Interviewer: What is the target?

Designer: A response regulator transcription factor from Carboxylicivirga, possibly just one domain of it. The binder is a nanobody. All structures and outcomes here are computed, not measured.

Interviewer: Here are the sequences, each numbered sequentially.

Target: MNAATIFKVIIVDDCVAFGQSLQFLLSHMPQYEVLAILSDGKDVIEYPHLAQADLIIMDMSMPIINGVDAGKQINYILPDIKLVAVTQNNDMVCLRELVEAGFRGYVLKHSIVEDLANVLNAVLKNELAFPKELVLRNIL

Starting nanobody: QVQLVESGGGLVQAGGSLRLSCAASGSISDADILGWYRQAPGKQRELVAAILAEGLLMYADSVKGRFTLSRDNAKNTVYLQMNSLKPEDTAVYYCNVQGTGDYWGQGTQVTVSS

The two are predicted to dock like this:
């Protein structure tokens, strides 16, 4: 429909190998461009080109500023940026806390090859994209 | 510095199978991405399959379910098992390692006759 819109992405993850894998995965999705791979929440808040990002894919378990707290700060400064959470597994993440912090999507690291494209597409359409297991846990 | 040597290509009838091997010399980091690409005459080189961090596997839609990528760390070798081959799979197949450097093999020809 529109001319080729390129969505700008920042990756925030302290694991170098996983960050590079995300960049590789996104490089094979022509609508995305990775602006930076950053290793903690402080780096993303201080990133000079933060305002150019359309999306941030953020690891929830970072040592200095956790992903929920970083998300809150970014959402306060730049609420148009779409936040997507990434985590290992079976964590203590509460859906309500993620949504209140400004996150619109969530992807498990072990499922990222299968799920990332659909989650990003939904989030860019202003939809919520959370796995069923997380939604069911919060209903109960 | 990494050198990559592909083998296992050849001529096969549609519906057949081939197994490509890529032997690597030199150090490959767990942050490196190992993959297979292919290039048919007059076409751009395209990704076929890749091994990402923690063993995550990525496949092109056109080969999903038919090709299987695997790695033998003891032999420093990556394998592409190609089943249910079609004439449109005909191409030169290249092994690639990227990350700390960007290294390519010489390519191996796969030809699938109808």
């Amino acid at each position: 429909m529109n001319a080729a819109t390129i969505f700008k992405v920042i990756i925030v993850d302290d694991c170098v190998a996983f960050g590079q894998s995300l960049q590789f995965l996104l490089s094979h999705m022509p609508q995305y461009e990775v602006l930076a791979i950053l290793s903690d929440g402080k780096d993303v808040i201080e990133y000079p080109h933060l305002a150019q990002a359309d999306l941030i894919i953020m690891d929830m378990s970072m040592p200095i500023i956790n992903g929920v707290d970083a998300g809150k700060q970014i959402n306060y400064i730049l609420p148009d940026i779409k936040l997507v959470a990434v985590t290992q597994n079976n964590d203590m993440v509460c859906l309500r806390e993620l949504v209140e912090a400004g996150f619109r999507g969530y992807v498990l690291k072990h499922s990222i090859v299968e799920d990332l494209a659909n989650v990003l597409n939904a989030v860019l359409k202003n939809e919520l994209a959370f796995p069923k297991e997380l939604v069911l846990r919060n209903i109960l | 510095q990494v050198q990559l040597v592909e083998s296992g290509g050849g001529l096969v009838q549609a519906g057949g199978s081939l197994r490509l091997s890529c032997a690597a010399s030199g150090s490959i980091s767990d942050a490196d991405i190992l993959g297979w690409y292919r290039q048919a005459p007059g076409k751009q080189r395209e990704l076929v399959a890749a091994i990402l961090a923690e063993g995550l596997l990525m496949y092109a839609d056109s080969v999903k379910g038919r090709f299987t990528l695997s790695r033998d760390n003891a032999k420093n070798t990556v394998y592409l098992q190609m089943n249910s081959l079609k004439p449109e799979d005909t191409a030169v197949y290249y092994c690639n390692v990227q990350g700390t450097g960007d290294y390519w093999g010489q390519g191996t020809q796969v030809t699938v006759s109808s």

Where is the site?

Designer: Mainly along the target helix bearing A17, S21, F24, L25 and H28, with H110 and V113 nearby. The nanobody's I33, L47, A50, L52, M58 and Q98 gather around target F24.

Interviewer: The first trial swaps A to I at position 53 and Q to H at position 98. What happens?

Designer: It comes out far behind in the prediction. In the starting design, A53 in CDR2 touches target A17 and hydrogen-bonds to S21 through its backbone, while Q98 in CDR3 meets F24. The variant cannot be placed confidently. Isoleucine may crowd the helix, but either swap could be responsible.

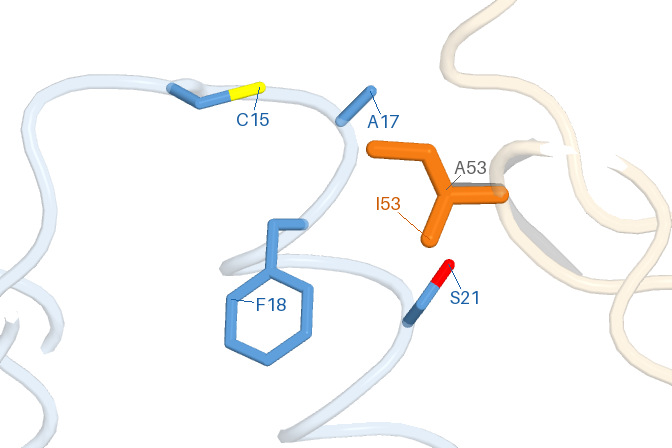
A to I at position 53 near target A17, F18 and S21, with old side chains gray, new ones orange and target residues blue. The close-ups each come from a single predicted structure, whose polar contacts are dashed; the text follows the consensus of the predictions, so the two can differ.

Interviewer: What about D to N at position 32, E to L at 54 and L to M at 57?

Designer: This comes out ahead in the prediction and becomes the incumbent, the best design so far. In CDR1, D32 had no steady contact, whereas N32 touches target A17 and hydrogen-bonds to Q20, although the nanobody's A31 loses A17. E54 only grazed target Q88, while L54 lies against F18 and K109, plausibly suiting the ring and lysine's hydrocarbon stem. Position 57 still just brushes target V113. No swap can take sole credit.

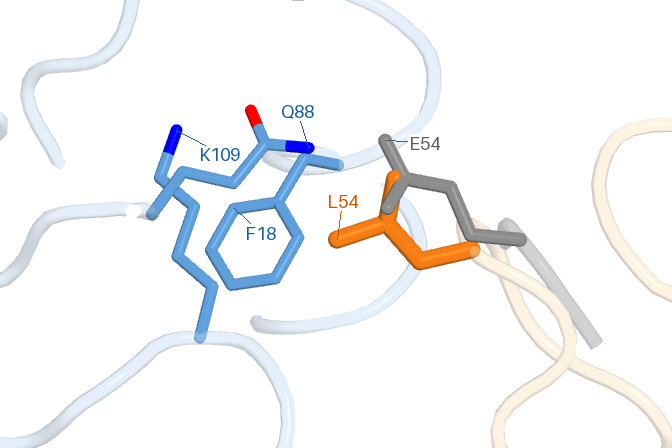
E to L at position 54, with target F18, Q88 and K109.

Interviewer: Next, A to V at position 53, L to F at 54 and T to G at 100?

Designer: The prediction puts it far behind the incumbent. V53 retains alanine's contacts with target A17 and F18 and the backbone bond to S21, against which it now also rests. F54 keeps leucine's partners, and position 100 has no steady contact either way. The contacts don't explain the drop.

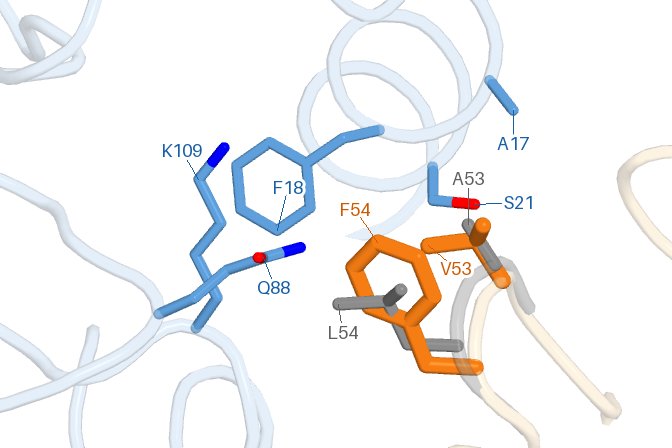
A to V at position 53 and L to F at 54, with target A17, F18, S21 and K109.

Interviewer: And N to D at position 32, L to E at 54 and G to D at 55?

Designer: That lands far behind in the prediction. The pose changes: D32 trades target A17 and Q20 for a salt bridge with K132, and D55 forms one with R96, where glycine had no steady partner. E54 loses target F18 and K109. The new charge pairs apparently don't compensate for the lost fit.

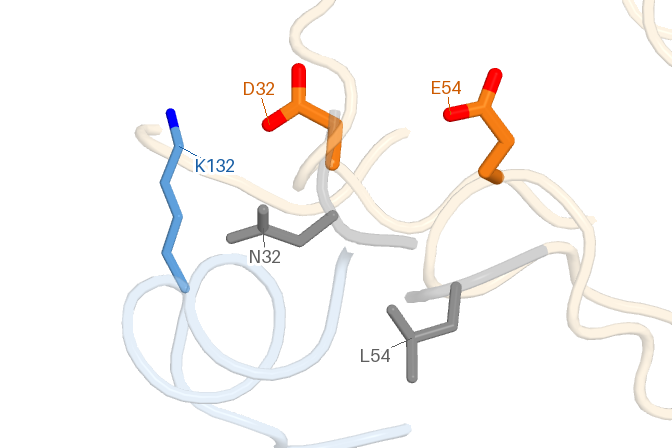
N to D at position 32 and L to E at 54, with the old binder laid onto the new pose and target K132 drawn.

Interviewer: How do A to D at position 53 and L to I at 54 fare?

Designer: Far behind in the prediction, with no reliable placement. The incumbent's A53 and L54 both touch target F18. A charge beside that ring is probably costly, and isoleucine branches closer to the backbone than leucine, so both swaps are suspects.

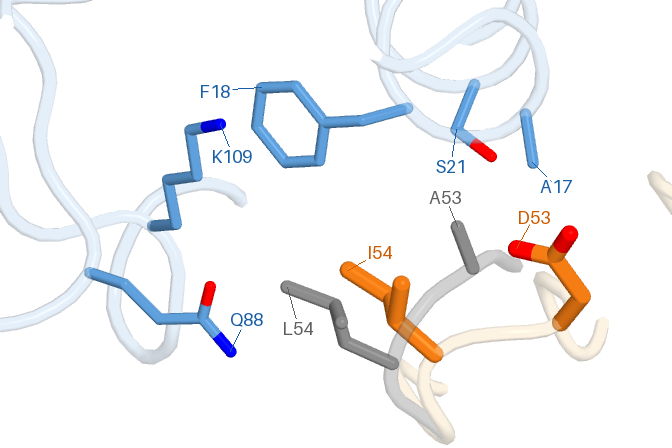
A to D at position 53 and L to I at 54, laid onto the earlier pose near target A17, F18 and K109.

Interviewer: Then L to Q at position 54 with M to F at 58?

Designer: The pair comes out behind in the prediction. Polar Q54 merely skims target C15, F18, Q88 and K109. M58 spanned target F24, L25 and H28, but F58 meets V113 instead. The nanobody's L52 gains target L25, while N32 loses its bond to Q20. Flexible methionine may follow this surface better than a rigid ring.

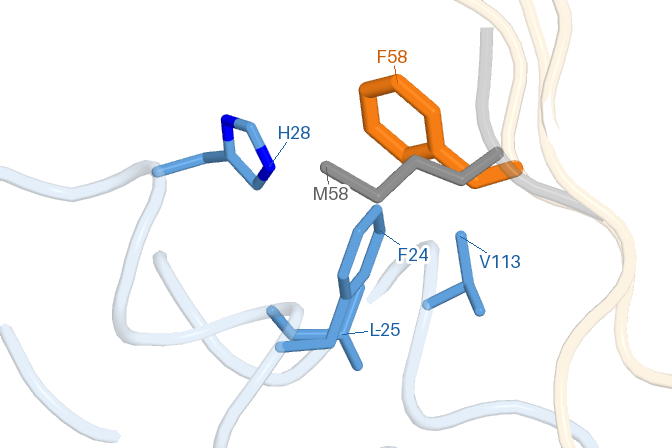
M to F at position 58, with target F24, L25, H28 and V113.

Interviewer: What of I to L at position 33 and A to R at 50?

Designer: In the prediction it falls far behind. Both original residues touch target F24, and the variant finds no convincing pose. A long, charged arginine seems the likelier misfit beside that ring, though it isn't tested alone.

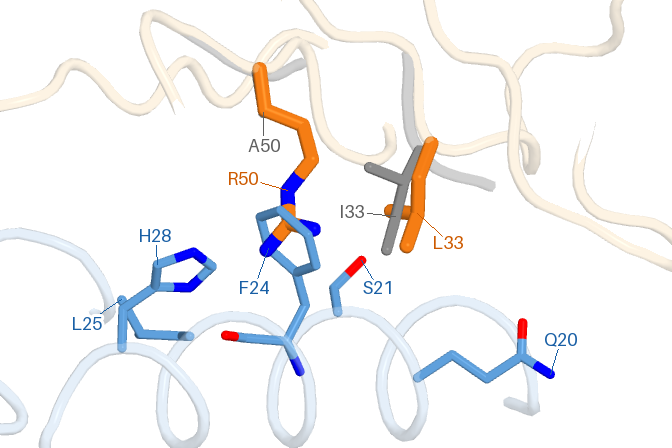
I to L at position 33 and A to R at 50, laid onto the earlier pose near target F24, L25 and H28.

Interviewer: Now L to V at position 34 and G to D at 55?

Designer: This trial comes out ahead in the prediction, and both swaps carry forward. Neither position touches the target steadily before or after, so contacts offer no explanation. An effect on loop shape is possible. D55 also appeared in the trial that changed pose, so its company seems to matter.

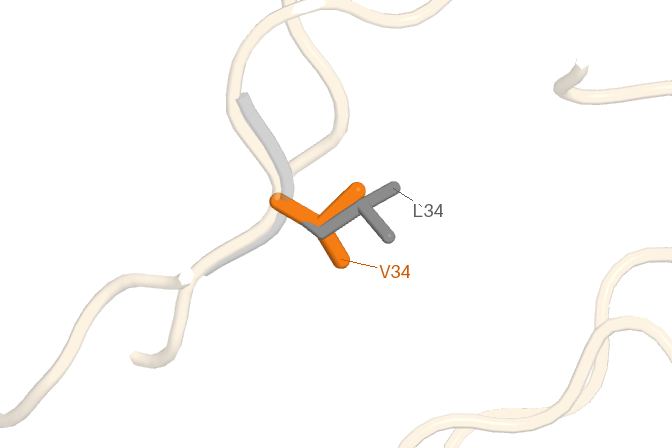
L to V at position 34, with no target residue close enough to draw.

Interviewer: Suppose we swap L to N at position 52, L to M at 54 and L to A at 56?

Designer: The prediction leaves that far behind, without a dependable pose. In the incumbent, L52 covers target S21 and F24, L54 meets F18 and K109, and L56 reaches H110 and V113. Making one polar and shortening another probably strips away too much nonpolar contact.

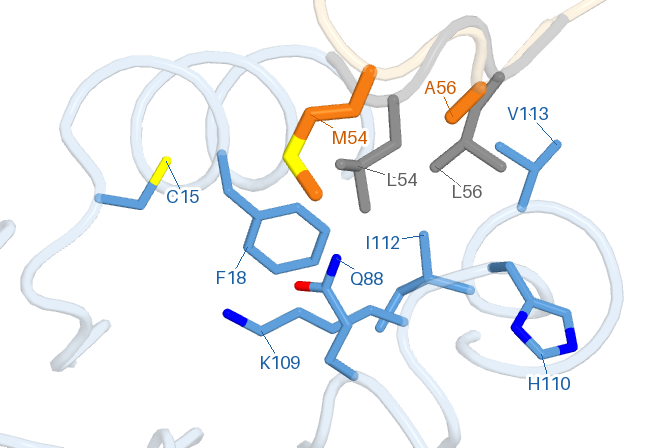
L to M at position 54 and L to A at 56, laid onto the earlier pose near target F18, K109, H110 and V113.

Interviewer: And L to F at position 52 with L to K at 54?

Designer: It ends up far behind in the prediction. The nanobody docks differently, with F52 against target L95, V99, L128 and F130 instead of S21 and F24. K54 has no steady partner. The ring may be too bulky for the original site, and lysine might be repelled by target K109.

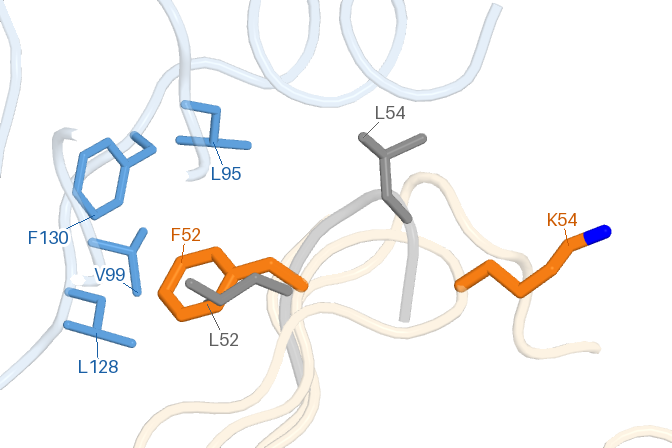
L to F at position 52 and L to K at 54, with the old binder laid onto the new pose near target L95, V99, L128 and F130.

Interviewer: What happens with N to F at position 32 and I to A at 33?

Designer: They come out ahead in the prediction, giving a new incumbent. F32 gives up asparagine's hydrogen bond to target Q20, but lies along A17, Q20, S21 and F24 and makes a backbone hydrogen bond to S21. A33 still touches F24. The ring covers more of the helix, and its smaller neighbor may make room, though their effects can't be separated.

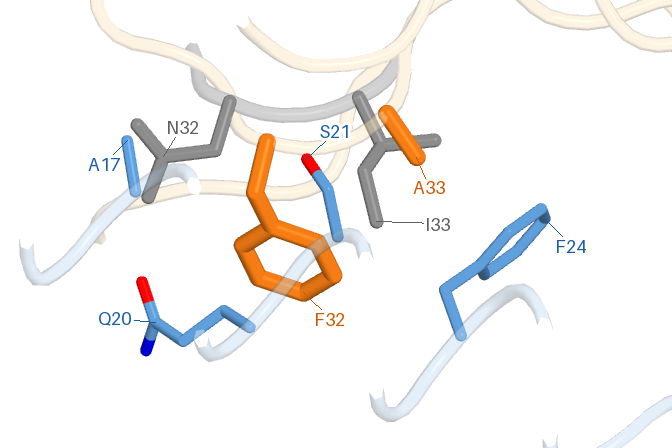
N to F at position 32 and I to A at 33, with target A17, Q20, S21 and F24.

Interviewer: How about F to N at position 32 and A to I at 53?

Designer: That design comes out far behind in the prediction and has no trustworthy pose. It removes the ring lying along the target helix and enlarges A53, disturbing both residues whose backbones bond to target S21. Either loss of coverage or crowding could be the cause.

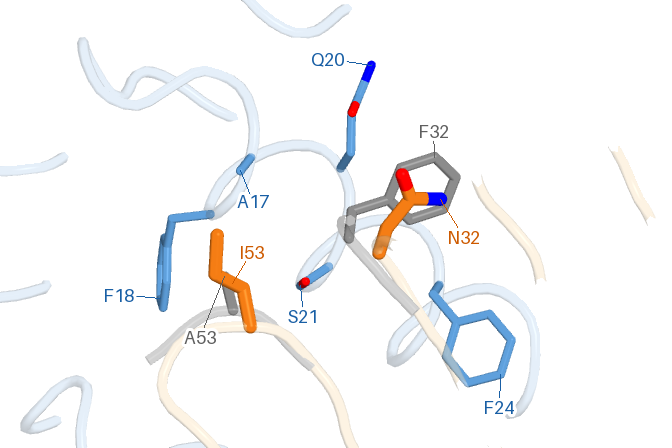
F to N at position 32 and A to I at 53, with target A17, F18, Q20, S21 and F24.

Interviewer: Take F to L at position 32, A to V at 33 and L to I at 52. The result?

Designer: Far behind again in the prediction, with the placement uncertain. All three original residues touch target F24, and their replacements are also nonpolar. That suggests shape matters here as well as hydrophobicity.

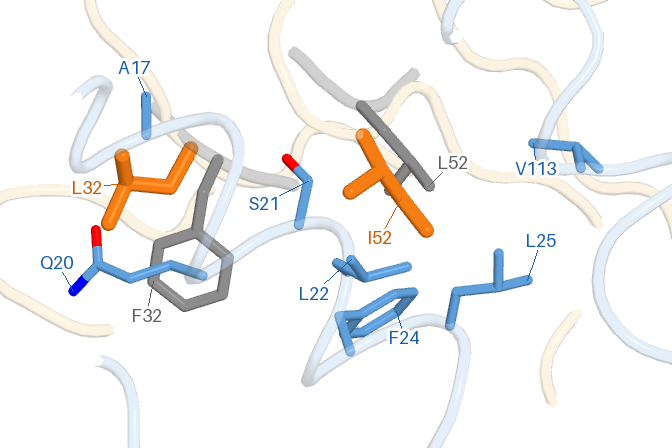
F to L at position 32 and L to I at 52, laid onto the earlier pose near target A17, S21 and F24.

Interviewer: And A to D at position 50, L to Y at 54 and L to Y at 56?

Designer: The prediction ranks this far behind, and no clear pose emerges. Aspartate brings a charge where alanine touched target F24. The tyrosines may be too large where the leucines met target F18 and K109, and H110 and V113.

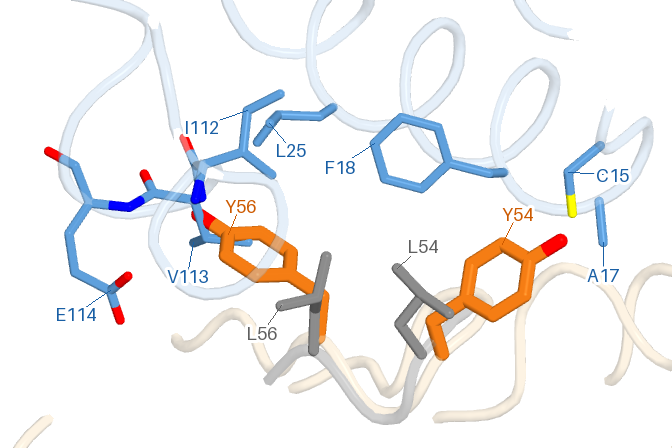
L to Y at positions 54 and 56, laid onto the earlier pose near target F18, I112 and V113.

Interviewer: What about L to V at position 52 and M to L at 57?

Designer: This comes out far behind in the prediction, with no assured pose. M57 only brushed target V113, and the starting design docked with leucine there. Suspicion therefore falls on valine, which may fit target S21 and F24 less well than the longer L52.

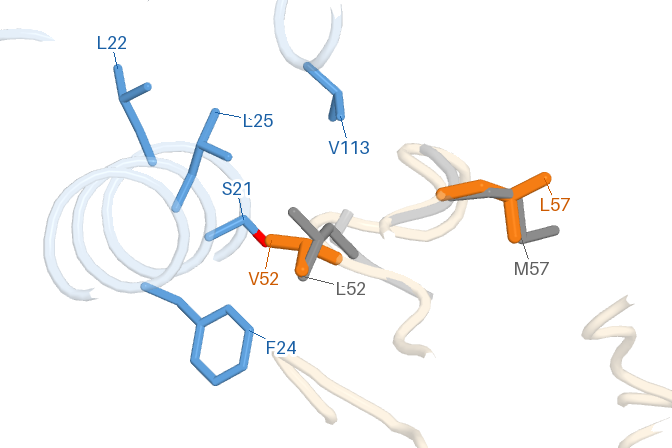
L to V at position 52 and M to L at 57, laid onto the earlier pose near target S21, F24 and V113.

Interviewer: Which design is best overall?

Designer: The one from the eleventh trial, carrying F32, A33, V34, L54, D55 and M57. It comes out far ahead of the start in the prediction, with a confidently modelled interface.

Final nanobody: QVQLVESGGGLVQAGGSLRLSCAASGSISDAFAVGWYRQAPGKQRELVAAILALDLMMYADSVKGRFTLSRDNAKNTVYLQMNSLKPEDTAVYYCNVQGTGDYWGQGTQVTVSS

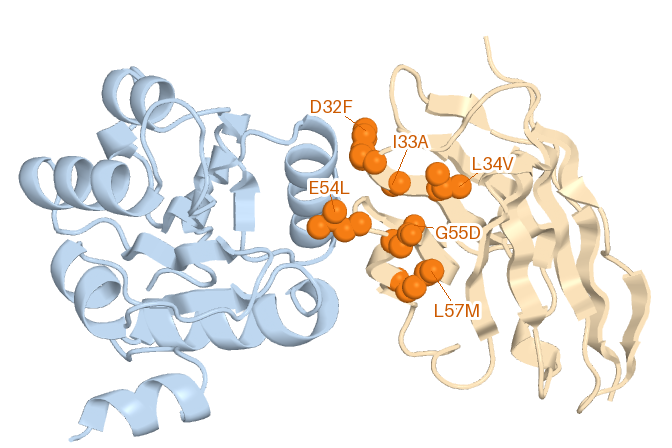
The final complex, with the target pale blue, the binder pale orange and side chains that differ from the start as orange spheres.

Interviewer: So what does this target want from a binder?

Designer: The predictions favor a close, mostly nonpolar fit around target F24. On the nanobody, that means aromatic F32 along the helix, small alanines at 33 and 50, leucine at 52 and flexible M58, supported by framework L47 and by Q98. They favor a small A53, whose backbone joins that of F32 in bonding to target S21. Leucine suits position 54, against target F18 and K109, and position 56, against H110 and V113.

They disfavor charges at 50, 53 and 54, larger residues at 53, and replacing L52, even with similar side chains. Since every trial combines swaps, these preferences are inferences from the pattern as a whole.